User: The target is the nitrogen fixation protein NifZ: MVSRPFDHRHGLPEAEGFKLGQRVTMLDVCVGDDHEDNEHTILPGADGIIECIEMLAPPQGLTFTVWIPVNEMEGRGIVNVFDQGDGPITNFIKSKESP

The starting design is an 85-residue minibinder: SVIEQIKEAIDEYYAMRDEIEKAESNKALKKLKQKLLVKKVFYRGKLAEVGGKDIDLATVIIVKLILIEMSLEHIVEVAIRNGLN

Predicted complex (target, then binder):
């Protein structure tokens, strides 16, 4: 079991049809550094997990923190943060439970 | 060498503190936030693995997690101060 990486006191349990802890599919290329500062480029279609949803002051506004695993056995992955300045959240993630 | 590992964690904390103060944009702060959050995920997972089996290692990991939370709070402070949040 992987503990949630960020348990923000002022976080929201849900927003825009997505829930905290929900599995999602990443719609675009994801780039980020892992815990050892190694950069990873992950192709669209990767699994992600919503680790935090929070409402920040403008211009960030509604903000989603998404964990994108690279190697679950090693606990390795990257994080991408999407705020309202990035555009609608549905440009970046969709619910994995569909079709 | 619990002490050595804690000293290294503190050194990393102060290096991150400098990076946060130097950030000149929301994009730069977001990048630093992403780096901190990925480490939080890793260390929380490692702590769950170790548990009470190795008190010294668990202590080091807890210190690292506390320092990460302090850095995340520092990002919020800088963002508010600079009108980035």
């Amino acid at each position: 079991m992987v503990s949630r990486p960020f348990d923000h006191r002022h976080g929201l349990p849900e927003a825009e049809g997505f829930k905290l802890g929900q599995r999602v599919t990443m719609l675009d290329v994801c780039v980020g550094d892992d815990h050892e500062d190694n950069e990873h480029t992950i192709l669209p279609g990767a699994d992600g997990i919503i680790e935090c949803i929070e409402m920040l002051a403008p211009p960030q506004g509604l903000t989603f923190t998404v964990w994108i695993p690279v190697n679950e056995m090693e606990g390795r992955g990257i994080v991408n943060v999407f705020d309202q300045g990035d555009g609608p959240i549905t440009n970046f993630i969709k619910s994995k439970e569909s079709p | 060498s619990v002490i050595e590992q804690i000293k290294e964690a503190i050194d990393e904390y102060y290096a991150m503190r400098d990076e946060i103060e130097k950030a000149e944009s929301n994009k730069a702060l977001k990048k630093l936030k992403q780096k901190l959050l990925v480490k939080k995920v890793f260390y929380r997972g490692k702590l769950a693995e170790v548990g009470g089996k190795d008190i010294d290692l668990a202590t080091v990991i807890i210190v690292k997690l506390i320092l990460i939370e302090m850095s995340l709070e520092h990002i919020v402070e800088v963002a508010i101060r600079n009108g980035l949040n």

Where do they meet?

Reply: The binder's second helix lies against the target's strands. Binder Q34, L37, V38 and V41 cover a largely hydrophobic patch that includes target W67, I78, V79 and V81. Around it, binder K30 forms salt bridges with target D83 and D86, K33 with target E54, and K35 with target D33 and D37. Binder K39 and F42 rest against target H35. All structures and outcomes here are computed predictions, untested by experiment.

User: With the start as the current lead, what does K33S+K35F do?

Reply: Computed binding goes down, so the lead stays. Serine gives up the salt bridge to target E54, phenylalanine loses those to target D33 and D37, and the binder shifts. Removing positive charges that face an acidic surface is the likely cost.

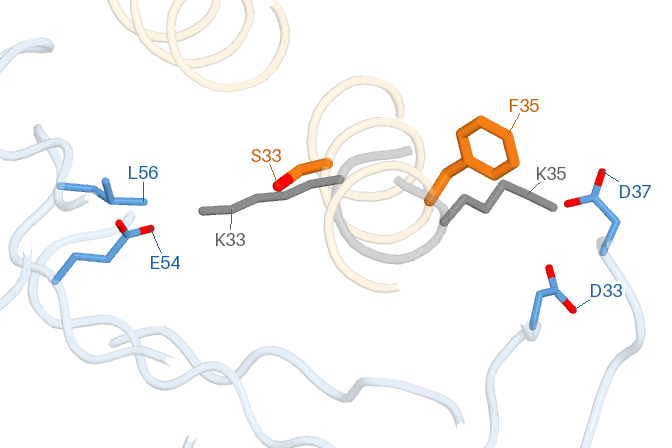
K33S+K35F near target D33, D37, E54 and L56, with old side chains gray, new ones orange and target residues blue. The close-ups each come from a single predicted structure, whose polar contacts are dashed; the text follows the consensus of the predictions, so the two can differ.

User: What about K33M+A48S?

Reply: Computed binding hardly changes, and neither mutation is kept. Methionine trades the bridge to target E54 for contact with target V81, while position 48, farther along helix 2, stays off the interface. The pose moves, bringing binder I80 against target A57. The E54 bridge therefore looks replaceable.

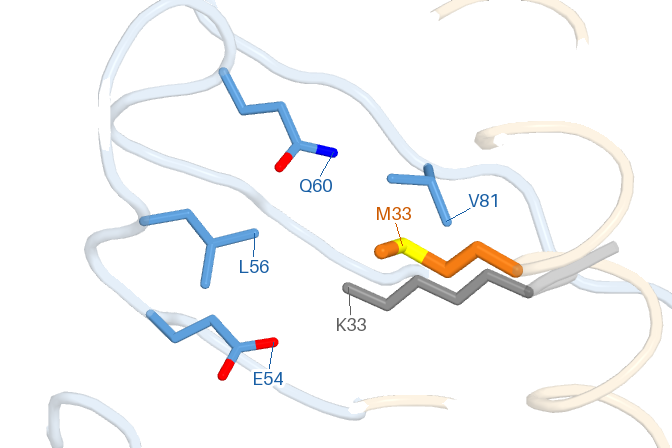
K33M beside target E54, L56, Q60 and V81.

User: How does F42L+R44K+L72F fare?

Reply: By the model, it is far less likely to bind. Leucine still meets target H35 and adds W67, lysine pairs with target E51, and position 72 in helix 3 loses a faint touch on target F6. These contacts do not explain so large a drop.

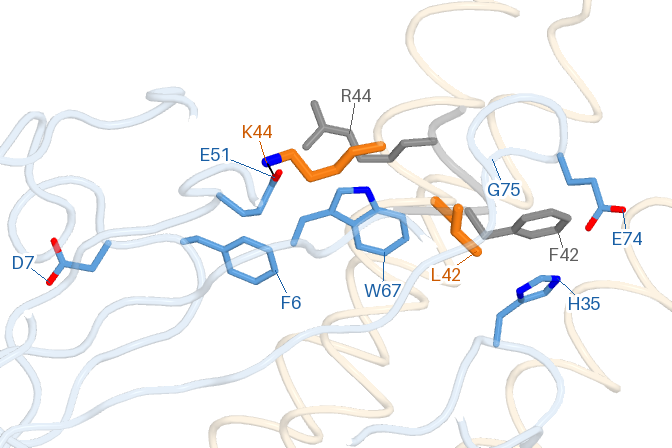
F42L+R44K with target H35, E51 and W67.

User: And K30T+F42V?

Reply: This step lowers computed binding. Threonine hydrogen-bonds to target Q60 but cannot replace lysine's salt bridges to target D83 and D86. Valine touches target H35 and W67. Binder Q34 also loses its hydrogen bond to the target backbone, and K35 its bridge to target D33. The lost polar contacts plausibly outweigh the added packing.

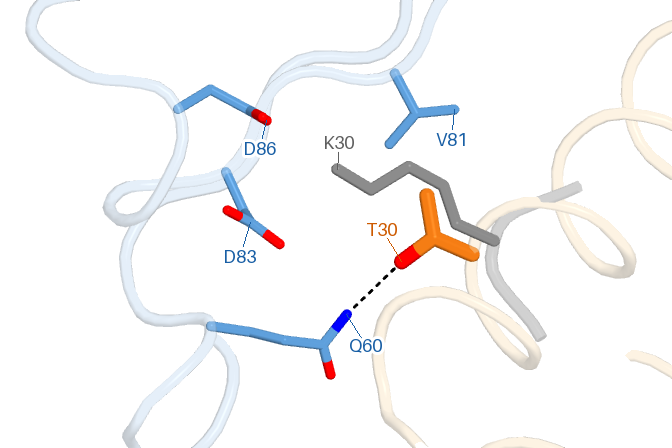
K30T among target Q60, V81, D83 and D86.

User: What happens with K35H+R44D+L72W?

Reply: Computed binding falls, leaving the start as the current lead. Tryptophan lies against target F6 and H8 and hydrogen-bonds to the latter, while position 44 makes no lasting contact and the binder shifts. The new histidine only grazes target D37, so the loss of K35's salt bridges is again a suspect.

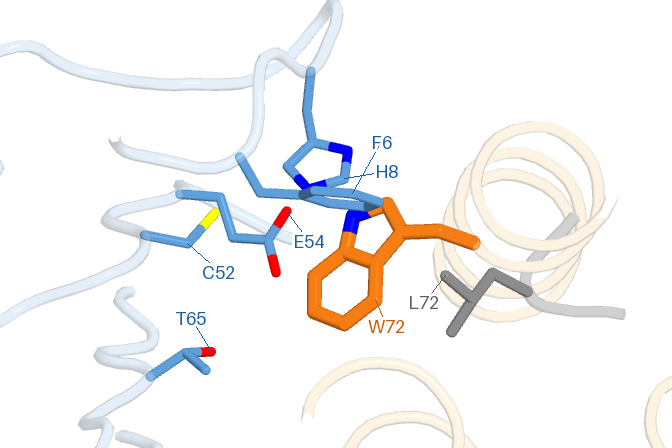
L72W near target F6, H8, C52, E54 and T65.

User: What does V41I+F42Y+E73K give?

Reply: Computed binding goes up, and this becomes the current lead. Isoleucine, one carbon larger than valine, keeps target W67 and also reaches E51. Tyrosine preserves the ring contact with target H35, K73 in helix 3 makes no steady contact, and binder K39 gains a salt bridge to target D37. Fuller packing and better charge pairing may both help, but no mutation can be credited alone.

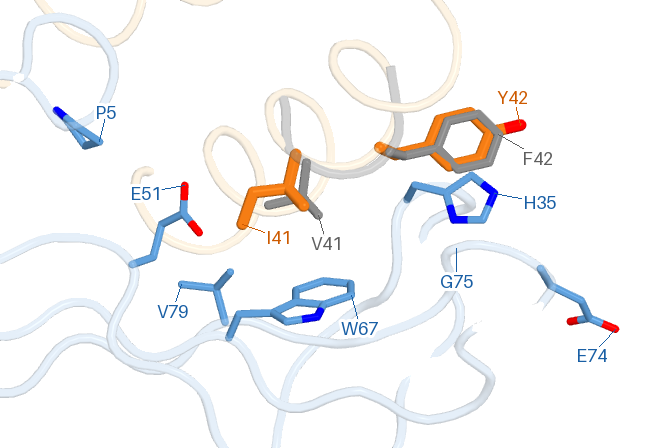
V41I+F42Y with target H35, E51, W67 and G75.

User: From there, how does Q34H+I41L+Y42S do?

Reply: The model makes it less likely to bind. Histidine hydrogen-bonds to the backbone of target V79 instead of V81 and loses contact with N80 and V81. Leucine keeps isoleucine's partners, and serine hydrogen-bonds to target H35 and G75. The pose shifts, and bridges from binder K30 to target D86 and K35 to target D33 break, which the new bonds apparently cannot offset.

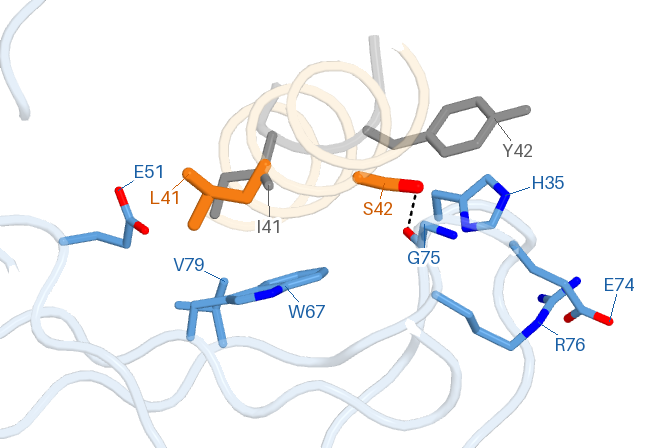
I41L+Y42S beside target H35, E51, W67 and G75.

User: What about K33Y+K40M+N85L?

Reply: Computed binding drops sharply. Tyrosine exchanges the bridge to target E54 for a glancing touch on F6. Positions 40 and 85 hold no steady contact before or after, but binder R44 loses a bridge it makes to target E51 in the current lead. Removing two lysines may weaken attraction to this acidic site, though the contacts hardly account for the size of the fall.

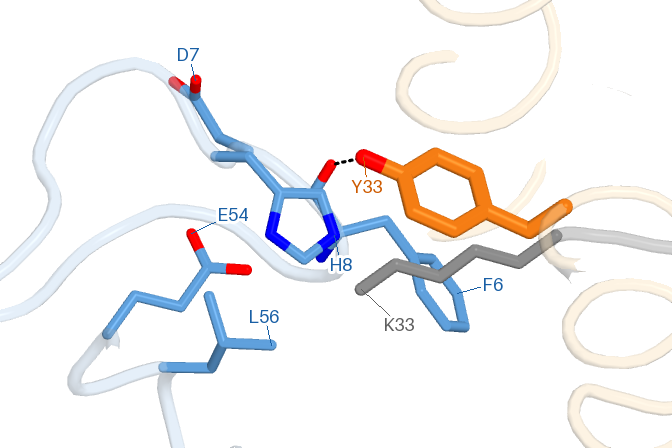
K33Y near target F6, E54 and L56.

User: And N26R+V38A?

Reply: This variant is more likely to bind, by the model, and takes over as the current lead. Arginine, early in helix 2, replaces a hydrogen bond to target Q60 with a salt bridge to D83. Alanine keeps target D34 but lets go of W67, I78 and V79. Nearby, binder K35 settles against target D33 and K39 hydrogen-bonds to the backbone of target H35, while K33 loses its bridge to target E54. The added charge, a closer fit allowed by alanine, or both could be responsible.

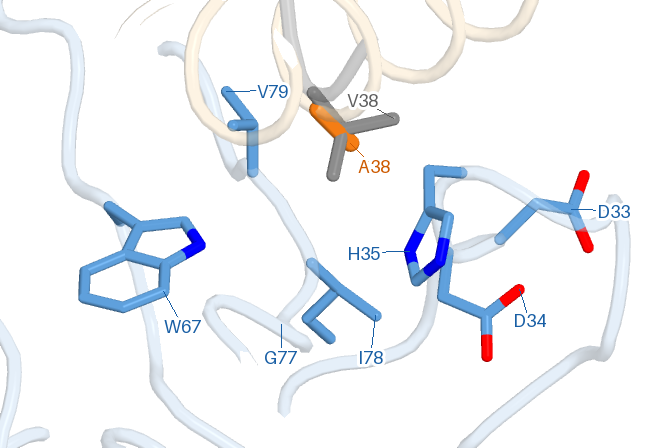
V38A among target D33, D34, H35, W67, I78 and V79.

User: What comes of R26N+Q34M+Y42F?

Reply: Computed binding goes down. Asparagine forfeits arginine's bridge to target D83. Methionine touches the same residues as glutamine but lacks its amide, and the hydrogen bond to the backbone of target V81 disappears. Phenylalanine retains target H35 and G75, so the polar losses at 26 and 34 seem the likelier causes.

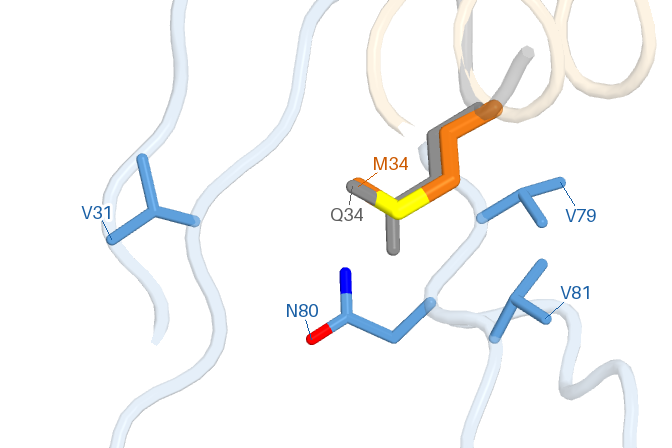
Q34M beside target V31, V79, N80 and V81.

User: How about K31R+Q34D+L37F?

Reply: There is a large fall in computed binding. Arginine gains bridges to target D33 and E39, and phenylalanine spreads from target V79 onto T65 and V81. The shorter aspartate keeps the backbone hydrogen bond to target V81 but no longer packs against it. Bridges from binder K30 to target D83 and K35 to target D33 are lost. A short, charged side chain beside a bulky ring may fit this hydrophobic patch poorly.

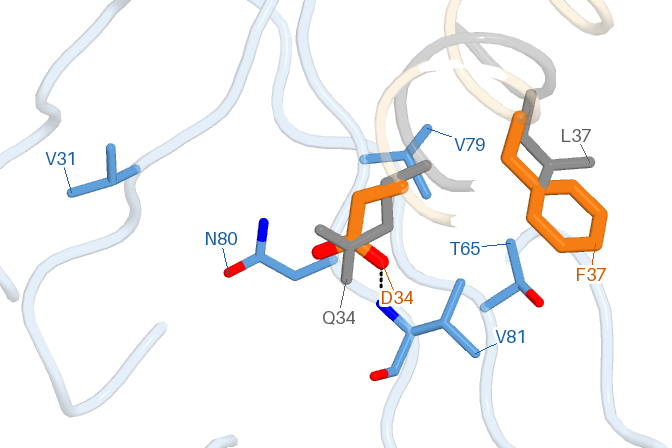
Q34D+L37F with target T65, V79, N80 and V81.

User: What does A38S+K39I do?

Reply: Computed binding stays about level, and the lead stands. Serine adds a hydrogen bond to the backbone of target D33. Isoleucine still leans on target H35 but loses lysine's hydrogen bond there and its bridge to target D37, and binder K35 loses its bridge to target D33. Either the gain balances the losses, or these contacts matter little.

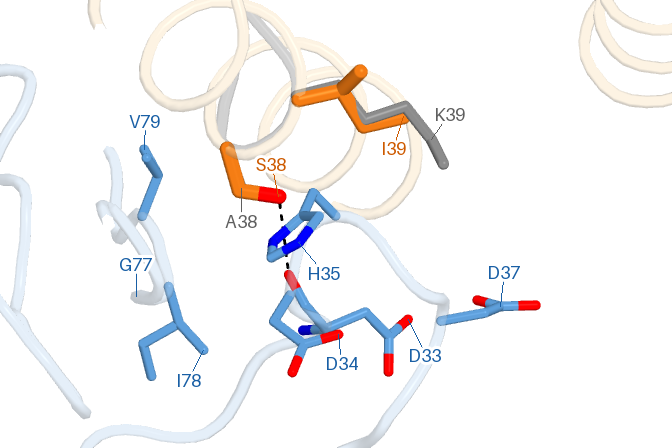
A38S+K39I near target D33, D34, H35 and D37.

User: And K73Y+N85S?

Reply: By the model, it is about as likely to bind, and it is not carried forward. Tyrosine reaches from helix 3 to target F6, while the binder's terminal residue still just brushes target P59 and Q60. Extra contact at this edge seems to add little.

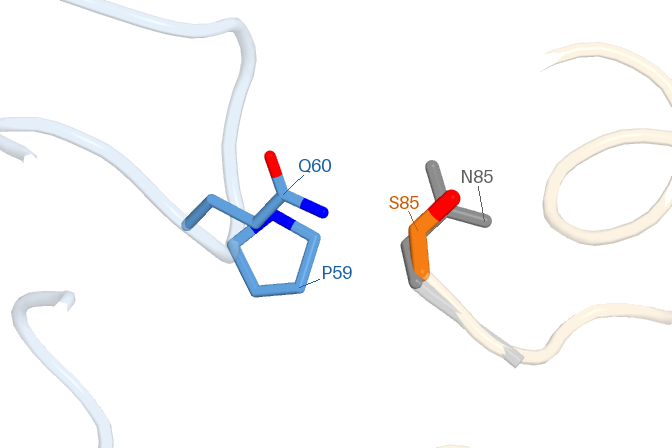
N85S beside target P59 and Q60.

User: How does Q34E+L37I+K39S compare?

Reply: Computed binding is essentially unchanged, as is the lead. Glutamate has glutamine's length and retains its contacts, including the hydrogen bond to target V81. Isoleucine touches target T65 as well as V79, and serine keeps only the packing with target H35. This suggests that position 34 tolerates a negative charge given enough reach, and that K39's polar contacts are dispensable.

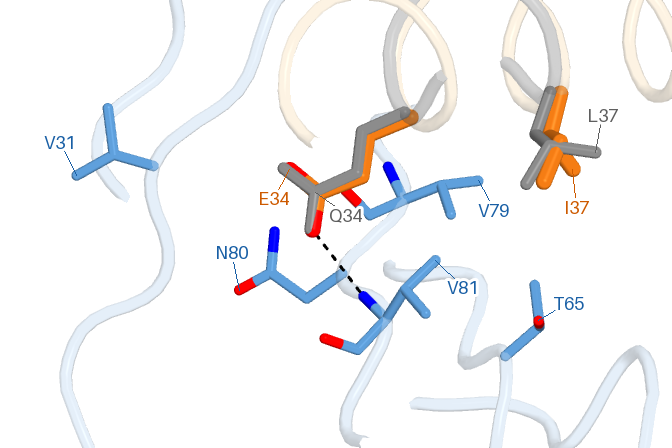
Q34E+L37I among target T65, V79, N80 and V81.

User: What about Q34V+I41H?

Reply: This step makes binding less likely, by the model. Valine has no polar group for the backbone of target V81 and also loses N80. Histidine hydrogen-bonds to target E51 and W67, but the binder shifts and its R44 no longer pairs with E51. Either mutation could carry the cost.

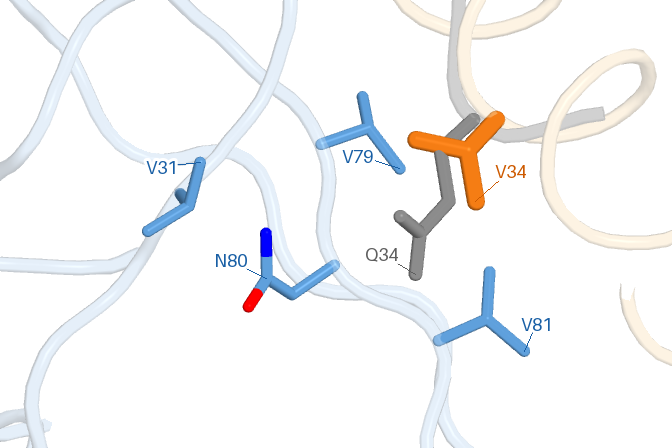
Q34V with target V31, V79, N80 and V81.

User: What happens with E8F+A15E?

Reply: Computed binding holds steady, and neither is kept. Both positions lie in helix 1 and have no stable target contact before or after, which probably explains the indifference.

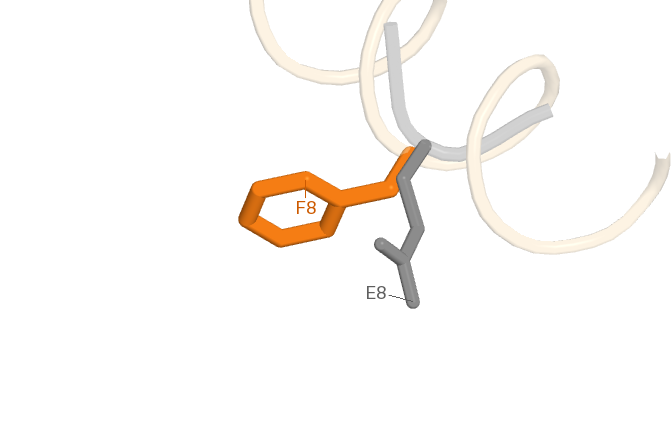
E8F, with no target residue close enough to draw.

User: And K33A+I41V+N85D?

Reply: Computed binding declines. Alanine removes light contacts with target L56 and V81, valine still meets target E51 and W67, and aspartate only skims the target loop around P59. The contacts change too little to explain this, though a looser fit at 41 or a more negative binder might contribute.

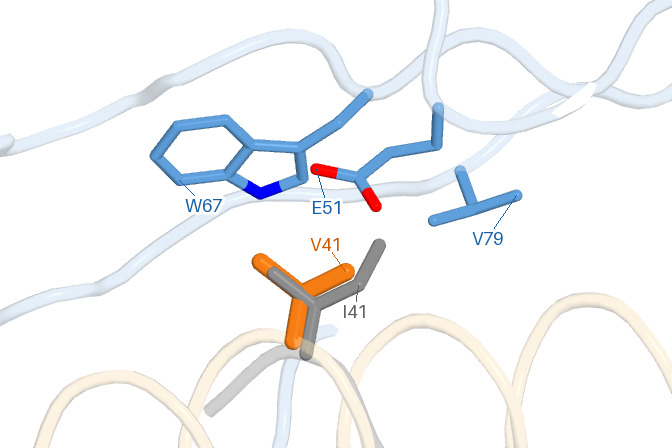
I41V beside target E51, W67 and V79.

User: What does V60I+I62E give?

Reply: The model finds it about equally likely to bind, so the current lead remains. Neither helix 3 position engages the target with its old or new side chain, so even the added charge appears to matter little there.

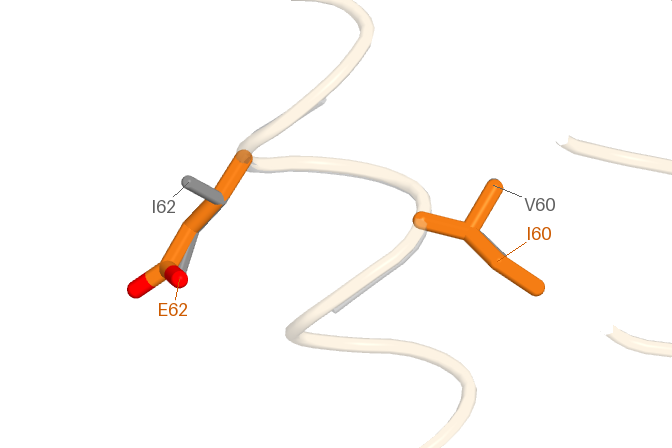
V60I+I62E, with no target residue near enough to show.

User: Which design ranks highest overall?

Reply: The one carrying N26R+V38A+V41I+F42Y+E73K. By the model, it is far more likely to bind than the start, and its interface is predicted with confidence. Its sequence is: SVIEQIKEAIDEYYAMRDEIEKAESRKALKKLKQKLLAKKIYYRGKLAEVGGKDIDLATVIIVKLILIEMSLKHIVEVAIRNGLN

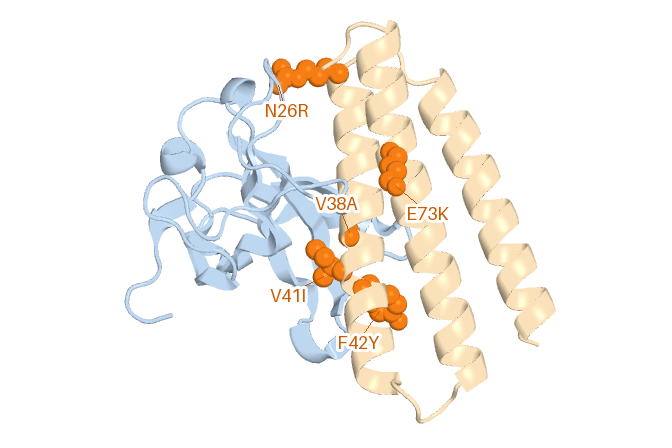
The whole final complex, with the target pale blue, the binder pale orange and side chains that differ from the start as orange spheres.

User: What does this target want from a binder?

Reply: The predictions favor a helix with a compact, mostly hydrophobic center bordered by positive charges. Because mutations come in groups, each position's preference is an inference.

On the border, binder R26 and K30 pair with target D83, K30 also with D86, K35 with target D33 and D37, and R44 with target E51. In the center, position 34 suits glutamine or glutamate, long enough to lie along target V79 to V81 and polar enough to hydrogen-bond to the backbone. The favored designs have leucine or isoleucine at 37 over target V79, alanine or serine at 38, isoleucine at 41 against target W67 and E51, and tyrosine at 42 against target H35. Binder K39 and the positions tried in helix 1 look tolerant.

The predictions disfavor variants that remove K30 or K35, put a short or nonpolar residue at 34, place a bulky ring at 37, or take the aromatic ring from 42. Extra contacts elsewhere do not rescue computed binding in those variants.